The target is a DNA-binding transcriptional regulator of the MarR family, from Burkholderiaceae: MTGKYNIAELFTYRLHVLKKQTDRTMGDAFEAALSLSLTEARLLLSVGAFGSLSVSDLGRVSNLDRSQASRATDVLERKGLLVKTSNEADARGVLVALTAQGRSTCRRAAAISKATNDAILATLSEHEREVLASVLAKLVESGEAGE

The starting design is an 85-residue minibinder: SASRAYRVYLKLKEELIERAGKNADLDSIGEVLQESPDFQEMFREAADDDDAGDDSIGGLLWAIFMGLLFTVVSLQEEAEAEEDQ

Structure prediction before any mutation:
Amino acid sequence: MTGKYNIAELFTYRLHVLKKQTDRTMGDAFEAALSLSLTEARLLLSVGAFGSLSVSDLGRVSNLDRSQASRATDVLERKGLLVKTSNEADARGVLVALTAQGRSTCRRAAAISKATNDAILATLSEHEREVLASVLAKLVESGEAGE
Amino acid sequence: SASRAYRVYLKLKEELIERAGKNADLDSIGEVLQESPDFQEMFREAADDDDAGDDSIGGLLWAIFMGLLFTVVSLQEEAEAEEDQ
Repeated sequence: MTGKYNIAELFTYRLHVLKKQTDRTMGDAFEAALSLSLTEARLLLSVGAFGSLSVSDLGRVSNLDRSQASRATDVLERKGLLVKTSNEADARGVLVALTAQGRSTCRRAAAISKATNDAILATLSEHEREVLASVLAKLVESGEAGE
Repeated sequence: SASRAYRVYLKLKEELIERAGKNADLDSIGEVLQESPDFQEMFREAADDDDAGDDSIGGLLWAIFMGLLFTVVSLQEEAEAEEDQ
């Protein structure tokens, strides 16, 4: 068992490296085209799809913690891409909605997301992409079986 | 669970394509998500906020959303290609 182990070949290590690399690639694309961070683009897209939600609910669907969601919301508001509305006396009831400029930017972000994902996979043949998808699905399914 | 999320995604993708087709946009995503009892149940389960940001139901919700988003962009690209030719 000893002497043959190489942590760089460990699947979980490679998965971690790939996640960091693809997050950086996606973030760079949003920064270059829209002057938005990855977190800000995620929030913008969520508002675009889900409509008027609280900041807390947007965090949930964006996979952002409350602090990240709050900061991204503030940045997007300062950039004129969304507005906050107070609809209830409850402080947690602050809702956000896109402006017209926000809607246009959101459509661009959606296109950039897909184009960047396709570019990340561009080094793979169609066959390799099919195999990758199949293997990932199998691994996800086996982890849920809990056996 | 990721398997549950994937099944929800596939069902919503089918509904999105059938309902909106080449007219799909971001609003189409919101509509199918709001009308999905399975997605709404997952969204309510994510309301537990002691797990801010780690591997959570939030990550699964985001994965579903991104899959639908890629579907919309693909449909829009197909519609533009057909119009040009």

The site is mostly helical. Helix 2 of the binder lies against target G48, A49 and F50, and helix 3 continues from F50 to D57, R60 and V61. Helix 4 covers a broad patch running from target R42, L45 and S62 to A110, K114 and N117, while the binder's N-terminus reaches target E144.

Every effect on binding described here comes from a computation rather than an experiment, and so does every structure. Each variant adds one mutation to the working design, meaning the best design so far, and is compared with it.

## Variant 1: position 30

We begin with G to W at position 30, in helix 2, where the glycine makes a backbone-to-backbone hydrogen bond with target A49. With this mutation, the binder's predicted affinity for the target falls. The tryptophan rests against target A49, F50 and G51, and new contacts appear elsewhere, but the backbone bond is gone. The added packing probably cannot make up for that close approach, and G30 stays.

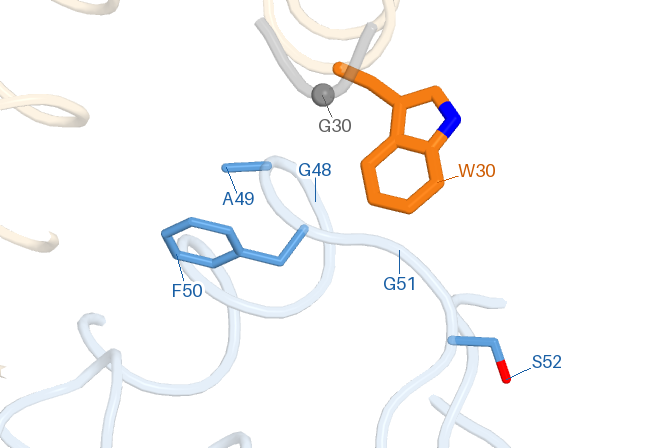
G to W at position 30, with the old residue in gray, the new side chain in orange and target residues, including A49, F50 and G51, in blue. Throughout, dashed lines are the polar contacts of just the one model drawn; some don't hold up in repeat predictions, and the text doesn't count them.

## Variant 2: position 58

Next is G to S at position 58, in helix 4. This glycine only grazes target R60, V61 and N63. Under the mutation, computed affinity goes up, and S58 joins the working design. The serine hydrogen-bonds to the backbone of target R60 and fits against R60 and N63, while binder F65 gains contact with target S46. A side chain here seems to fill space that glycine leaves unused.

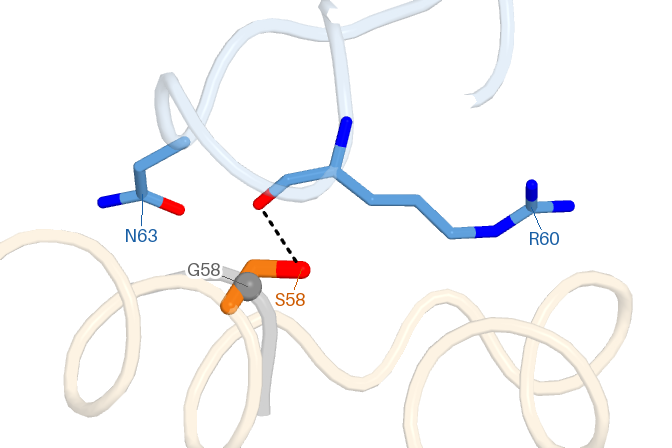
G to S at position 58, beside target R60 and N63.

## Variant 3: position 74

The mutation S to L at position 74 replaces a helix 4 serine that hydrogen-bonds to target K114. The predicted affinity conferred by leucine trails that of the working design, so serine stays. Leucine lies against the lysine but has no polar group to offer it, which may account for the loss.

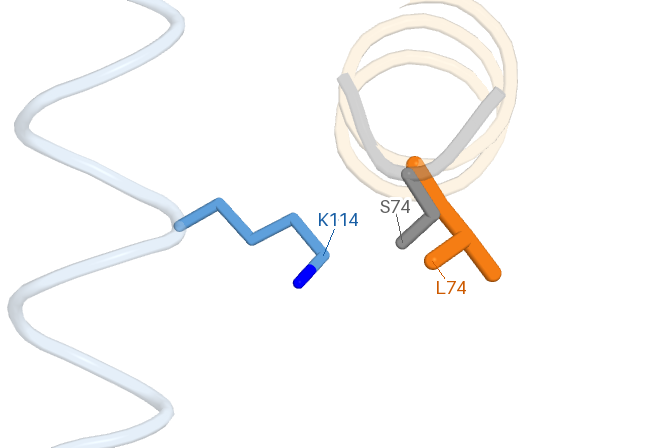
S to L at position 74, beside target K114.

## Variant 4: position 66

Also in helix 4, M to K at position 66 changes a residue in faint contact with target S113. With lysine, modelled affinity stays about where it was, and the working design keeps methionine. The lysine finds no lasting partner on the target. Binder G59 and W62 pick up contacts with target N63, to no evident benefit.

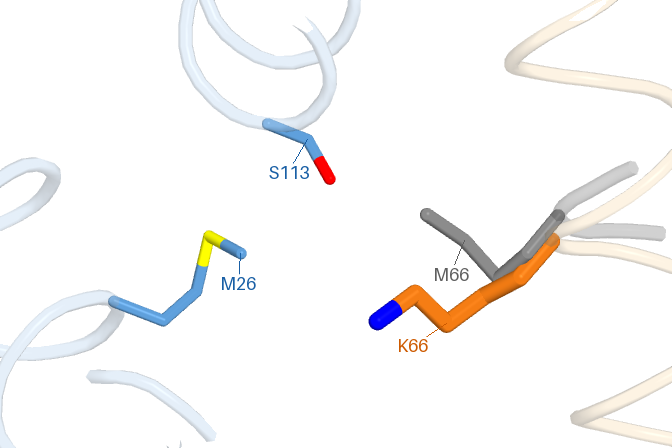
M to K at position 66, with target M26 and S113.

## Variant 5: position 58

Here the mutation is S to Q at position 58, where serine touches target R60 and N63 and bonds to the R60 backbone. Under this change, predicted affinity holds steady, and S58 remains. Glutamine loses the hydrogen bond but still leans on both target residues. This suggests that serine's advantage over glycine owes more to occupying the space than to that particular bond.

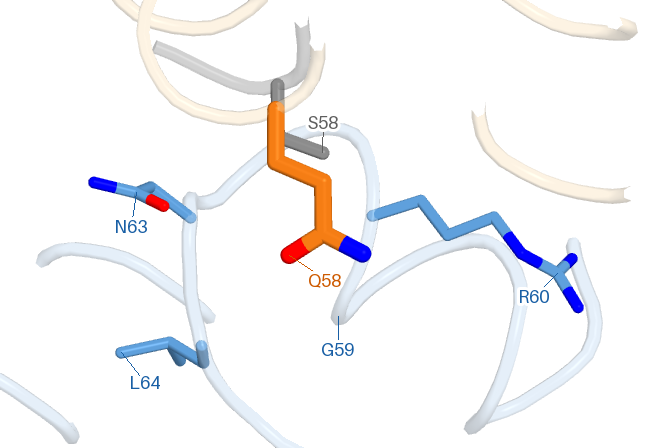
S to Q at position 58, near target R60, N63 and L64.

## Variant 6: position 30

The mutation G to S at position 30 adds a small polar side chain where the binder's backbone bonds to that of target A49. The computed affinity with serine trails that of the working design, which keeps glycine. The backbone bond survives, and the serine side chain also bonds to the A49 backbone, so the contacts do not explain the drop. Perhaps even a small side chain is awkward this close to the target.

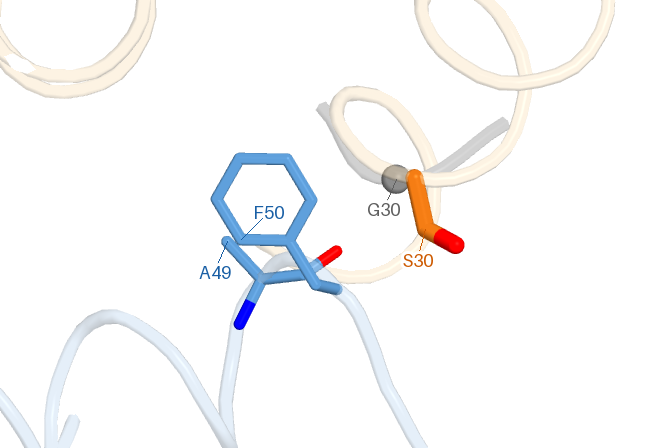
G to S at position 30, beside target A49 and F50.

## Variant 7: position 62

In helix 4, W to Q at position 62 replaces a tryptophan that rests on target R42 and S62. With glutamine, predicted affinity falls sharply, and W62 is retained. Glutamine still reaches target S62 but not R42, and new contacts from binder S3 and S56 do not compensate. A broad aromatic ring makes a good surface for an arginine to lie against, and losing that pairing is the likely cost.

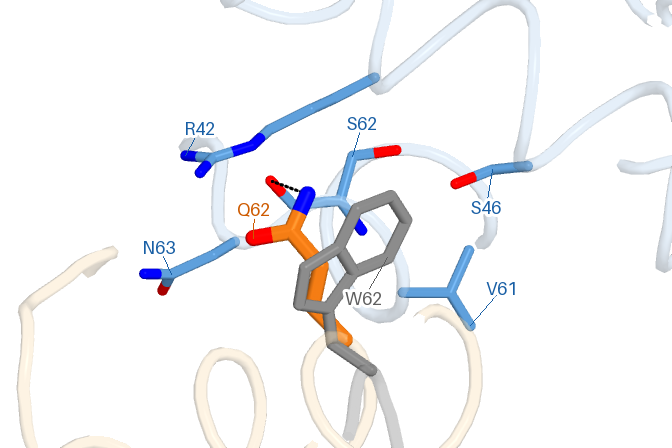
W to Q at position 62, among target R42, S62 and N63.

## Variant 8: position 34

The mutation Q to R at position 34 alters a helix 2 residue that has no consistent contact with the target. Under it, modelled affinity goes up, and R34 is carried forward alongside S58. The arginine hydrogen-bonds to the backbone of target F50. Its greater length probably lets it reach a backbone carbonyl that glutamine misses, extending the patch helix 2 already covers.

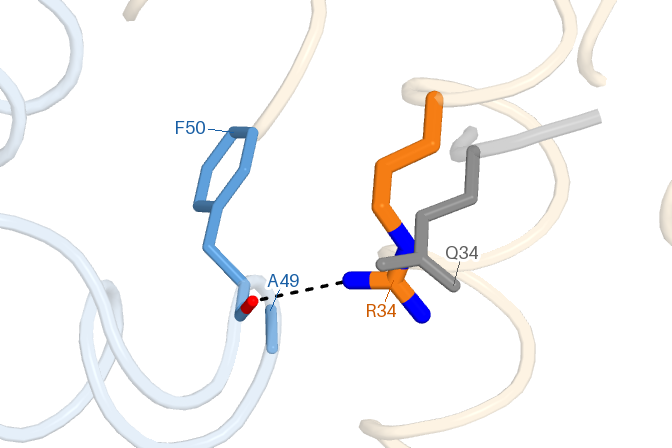
Q to R at position 34, beside target A49 and F50.

## Variant 9: position 26

Earlier in helix 2, L to N at position 26 replaces a leucine nestled against target G48, A49 and C106. The affinity predicted for asparagine is below that of the working design, so leucine stays. Asparagine touches only target G48, and binder R34 loses its bond to target F50. This largely nonpolar patch appears to need a hydrophobic partner, which may also help seat the rest of the helix.

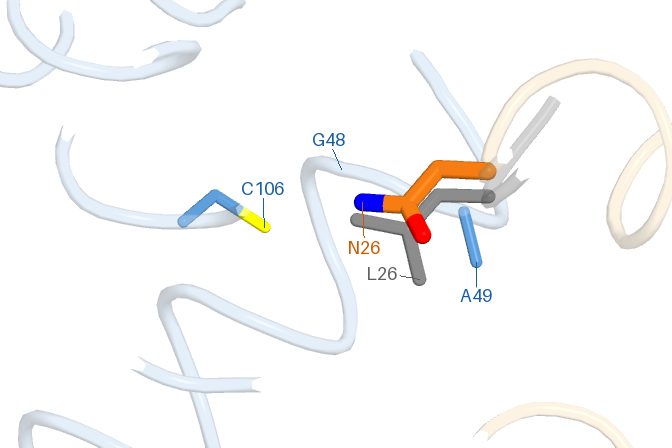
L to N at position 26, with target G48, A49 and C106.

## Variant 10: position 2

In helix 1, A to R at position 2 changes an alanine that brushes target V140 and E144. With arginine, computed affinity falls, and A2 is kept. Despite the complementary charges, the arginine only skims target E144 and E147. Binder S3 loses its hydrogen bond to target E144, and binder L26 loses contact with target A49. The mutation seems to disturb existing contacts without supplying a salt bridge in return.

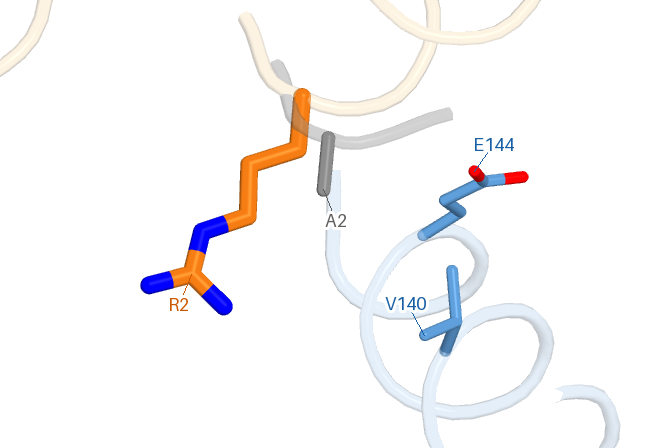
A to R at position 2, near target V140 and E144.

## Variant 11: position 2

The mutation A to Y at position 2 puts an aromatic ring at the same lightly engaged spot. Under it, predicted affinity is about level, and alanine stays. The tyrosine settles against target V140, and its backbone hydrogen-bonds to target E144. There is apparently room for a large residue here, but little reward for the extra contact.

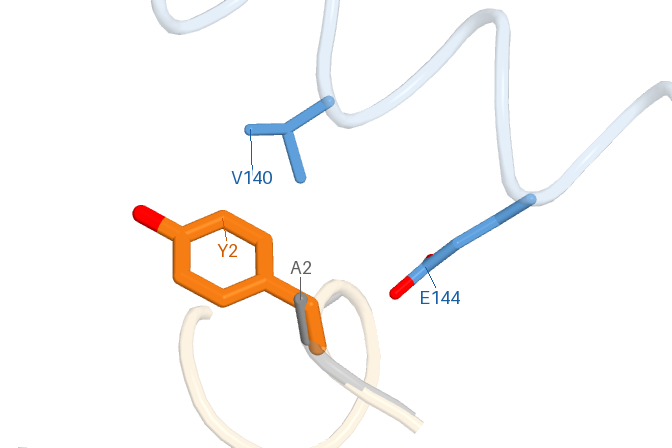
A to Y at position 2, near target V140 and E144.

## Variant 12: position 30

Next, G to A at position 30 adds a methyl group beside the backbone bond to target A49. The modelled affinity conferred by alanine lags far behind that of the working design, and glycine remains. Alanine hardly meets target A49, the backbone bond disappears, and binder R34 lets go of target F50.

Tryptophan, serine and alanine all do worse here, which suggests that helix 2 fits best with no side chain at this point. The penalty does not simply follow size, although alanine is tested in a design that also has the R34 bond to lose.

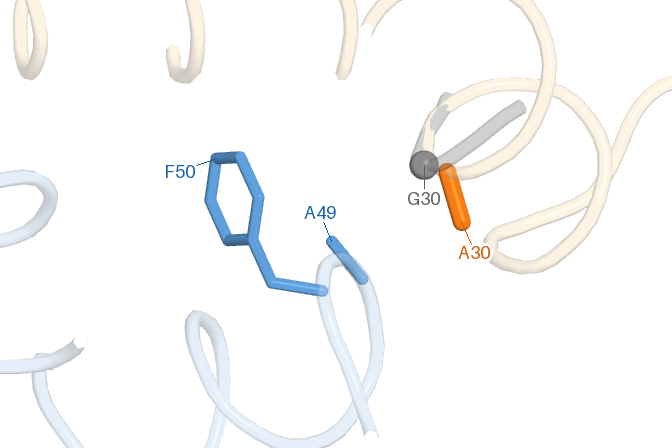
G to A at position 30, beside target A49 and F50.

## Variant 13: position 70

In helix 4, F to Q at position 70 replaces a ring that lies across target S113, K114 and N117. With glutamine, predicted affinity stays roughly where it was, and F70 is kept. Glutamine maintains contact with target K114 and hydrogen-bonds to N117, while binder E77 gains packing against the same lysine. The new interactions plausibly offset the lost ring.

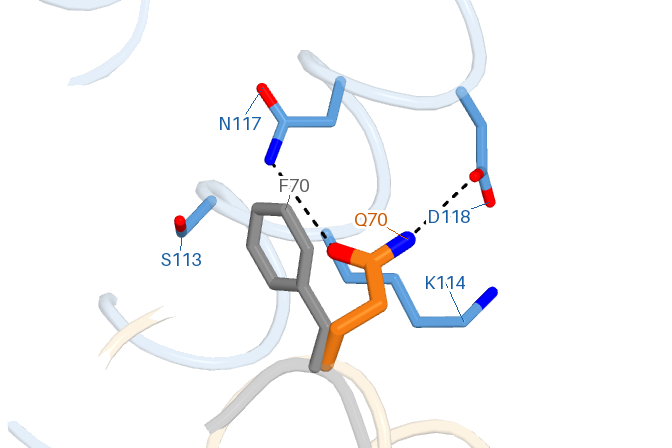
F to Q at position 70, with target S113, K114 and N117.

## Variant 14: position 70

The mutation F to Y at position 70 adds a hydroxyl to that same ring over target S113, K114 and N117. Under this change, computed affinity holds steady, and the working design is unaltered. Tyrosine rests only on target K114, which binder E77 again presses against. The exact contacts of phenylalanine therefore seem dispensable.

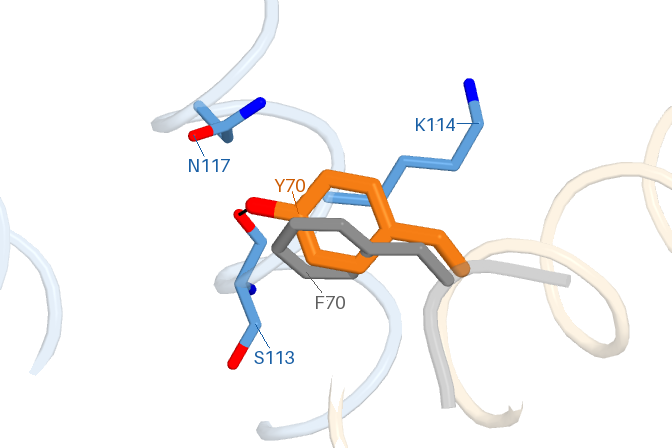
F to Y at position 70, with target S113, K114 and N117.

## Variant 15: position 66

The mutation M to E at position 66 places a negative charge where methionine lightly touches target S113. The predicted affinity conferred by glutamate exceeds that of the working design, so E66 joins R34 and S58.

The glutamate itself still only grazes target S113. The gains are elsewhere, with binder A46 meeting target R60 and binder A52, in a loop, meeting target L64 and D65. Since lysine makes little difference at this position, negative charge may favor a small shift in how the binder sits, but the local contacts do not show why.

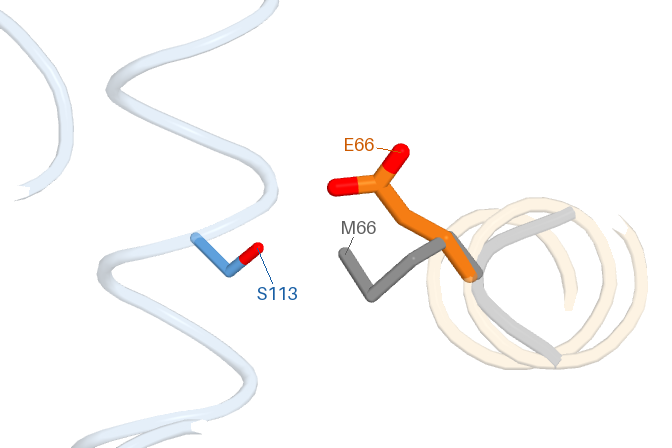
M to E at position 66, near target S113.

## Variant 16: position 74

Next comes S to Y at position 74, where the serine now makes only glancing contact with target K114. With tyrosine, modelled affinity is essentially unchanged, and serine stays. Tyrosine's contact with the lysine is just as faint. It may fare differently from leucine because it keeps a hydroxyl, or because this working design has no hydrogen bond here to lose.

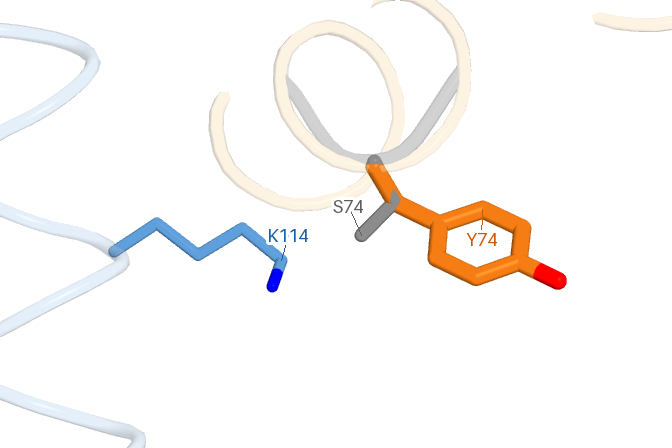
S to Y at position 74, beside target K114.

## Variant 17: position 47

In helix 3, A to W at position 47 enlarges a residue that sits against target R60. Under this mutation, predicted affinity goes down, and A47 remains. Tryptophan touches the same arginine and adds no new partner, while binder A52 loses contact with target L64. The extra bulk may nudge the neighboring binder loop out of place.

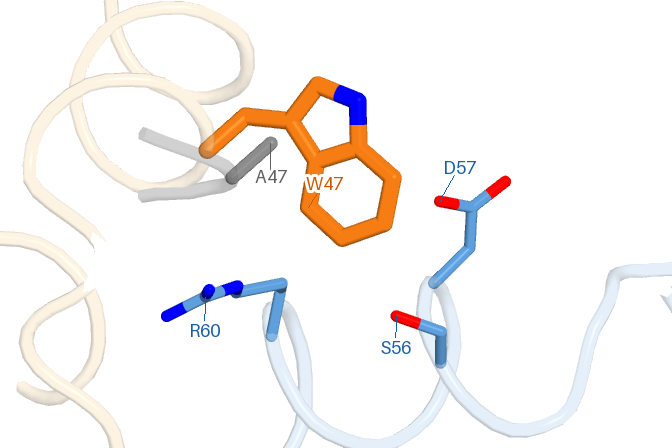
A to W at position 47, with target S56, D57 and R60.

## Variant 18: position 43

A turn away, F to R at position 43 replaces a ring in contact with target D57, R60 and V61. The computed affinity with arginine about equals that of the working design, which keeps F43. Arginine holds on to target V61 alone and forms no salt bridge with D57. Binder L61 gains contact with target V61, while binder G30 loses its bond to target A49. These changes may balance out, and they hint that glycine's value at position 30 goes beyond its hydrogen bond.

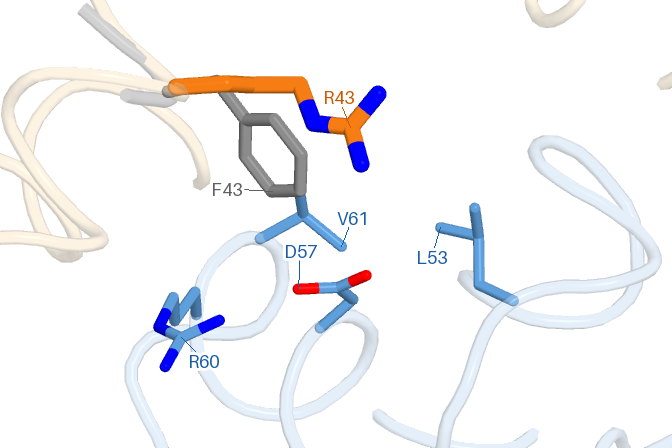
F to R at position 43, among target D57, R60 and V61.

## Variant 19: position 62

The mutation W to Q at position 62 returns, now in a binder carrying R34 and E66, where the tryptophan still lies against target R42 and S62. With glutamine, predicted affinity again falls steeply, so W62 stays. Glutamine touches target S62 and N63 but misses R42. Binder F43 loses target R60, binder A52 loses target L64 and D65, and binder E77 ends up near the like charge of target D118. The tryptophan probably helps position the binder as a whole.

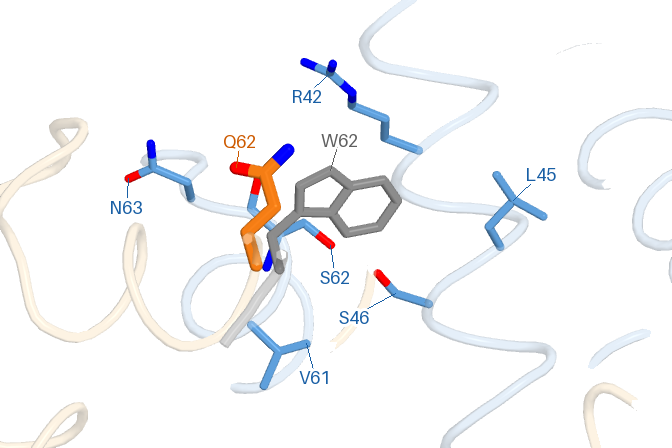
W to Q at position 62, among target R42, S62 and N63.

## The best design and what the target wants

The best design is variant 15, which combines Q to R at position 34, G to S at position 58 and M to E at position 66: SASRAYRVYLKLKEELIERAGKNADLDSIGEVLRESPDFQEMFREAADDDDAGDDSISGLLWAIFEGLLFTVVSLQEEAEAEEDQ

Its predicted affinity is far above that of the starting design, and its interface is modelled with confidence. The binder loop before helix 4 now engages the target despite carrying no mutation. Binder D50 and D54 form salt bridges with target R66 and K19, respectively, and binder G53, S56 and nearby G59 hydrogen-bond to target N63.

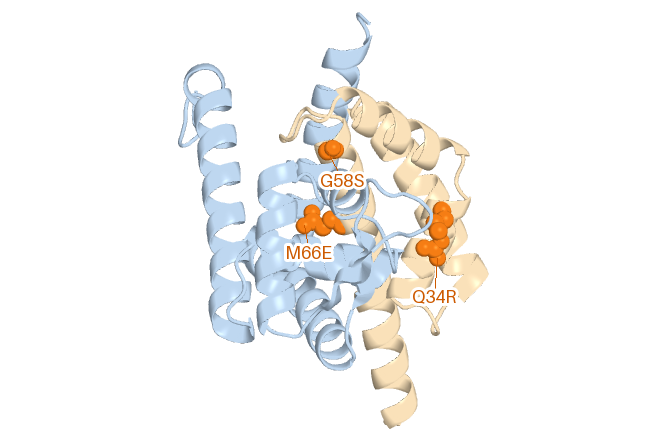
The whole final complex, with the target in pale blue, the binder in pale orange and the side chains that differ from the start as orange spheres.

Above all, the predictions favor a binder with tryptophan at position 62, against target R42, and glycine at position 30, against target A49. Around that glycine, they favor a hydrophobic leucine at position 26 and a long hydrogen-bond donor, arginine, at position 34. In helix 4, they prefer a side chain at position 58 that reaches target R60 and N63, as serine and glutamine both do, and glutamate at position 66, whose benefit appears indirect. Binder F65, L69 and V73 supply nonpolar packing and E77 pairs with target K114, though no variant tests them.

Binder positions 43 and 70 tolerate the polar replacements tried, without gain. The changes that the predictions disfavor are adding a side chain at position 30, trading the ring at 62 for glutamine, and introducing a short polar residue at 26, a bulky one at 47, arginine at 2 or leucine at 74.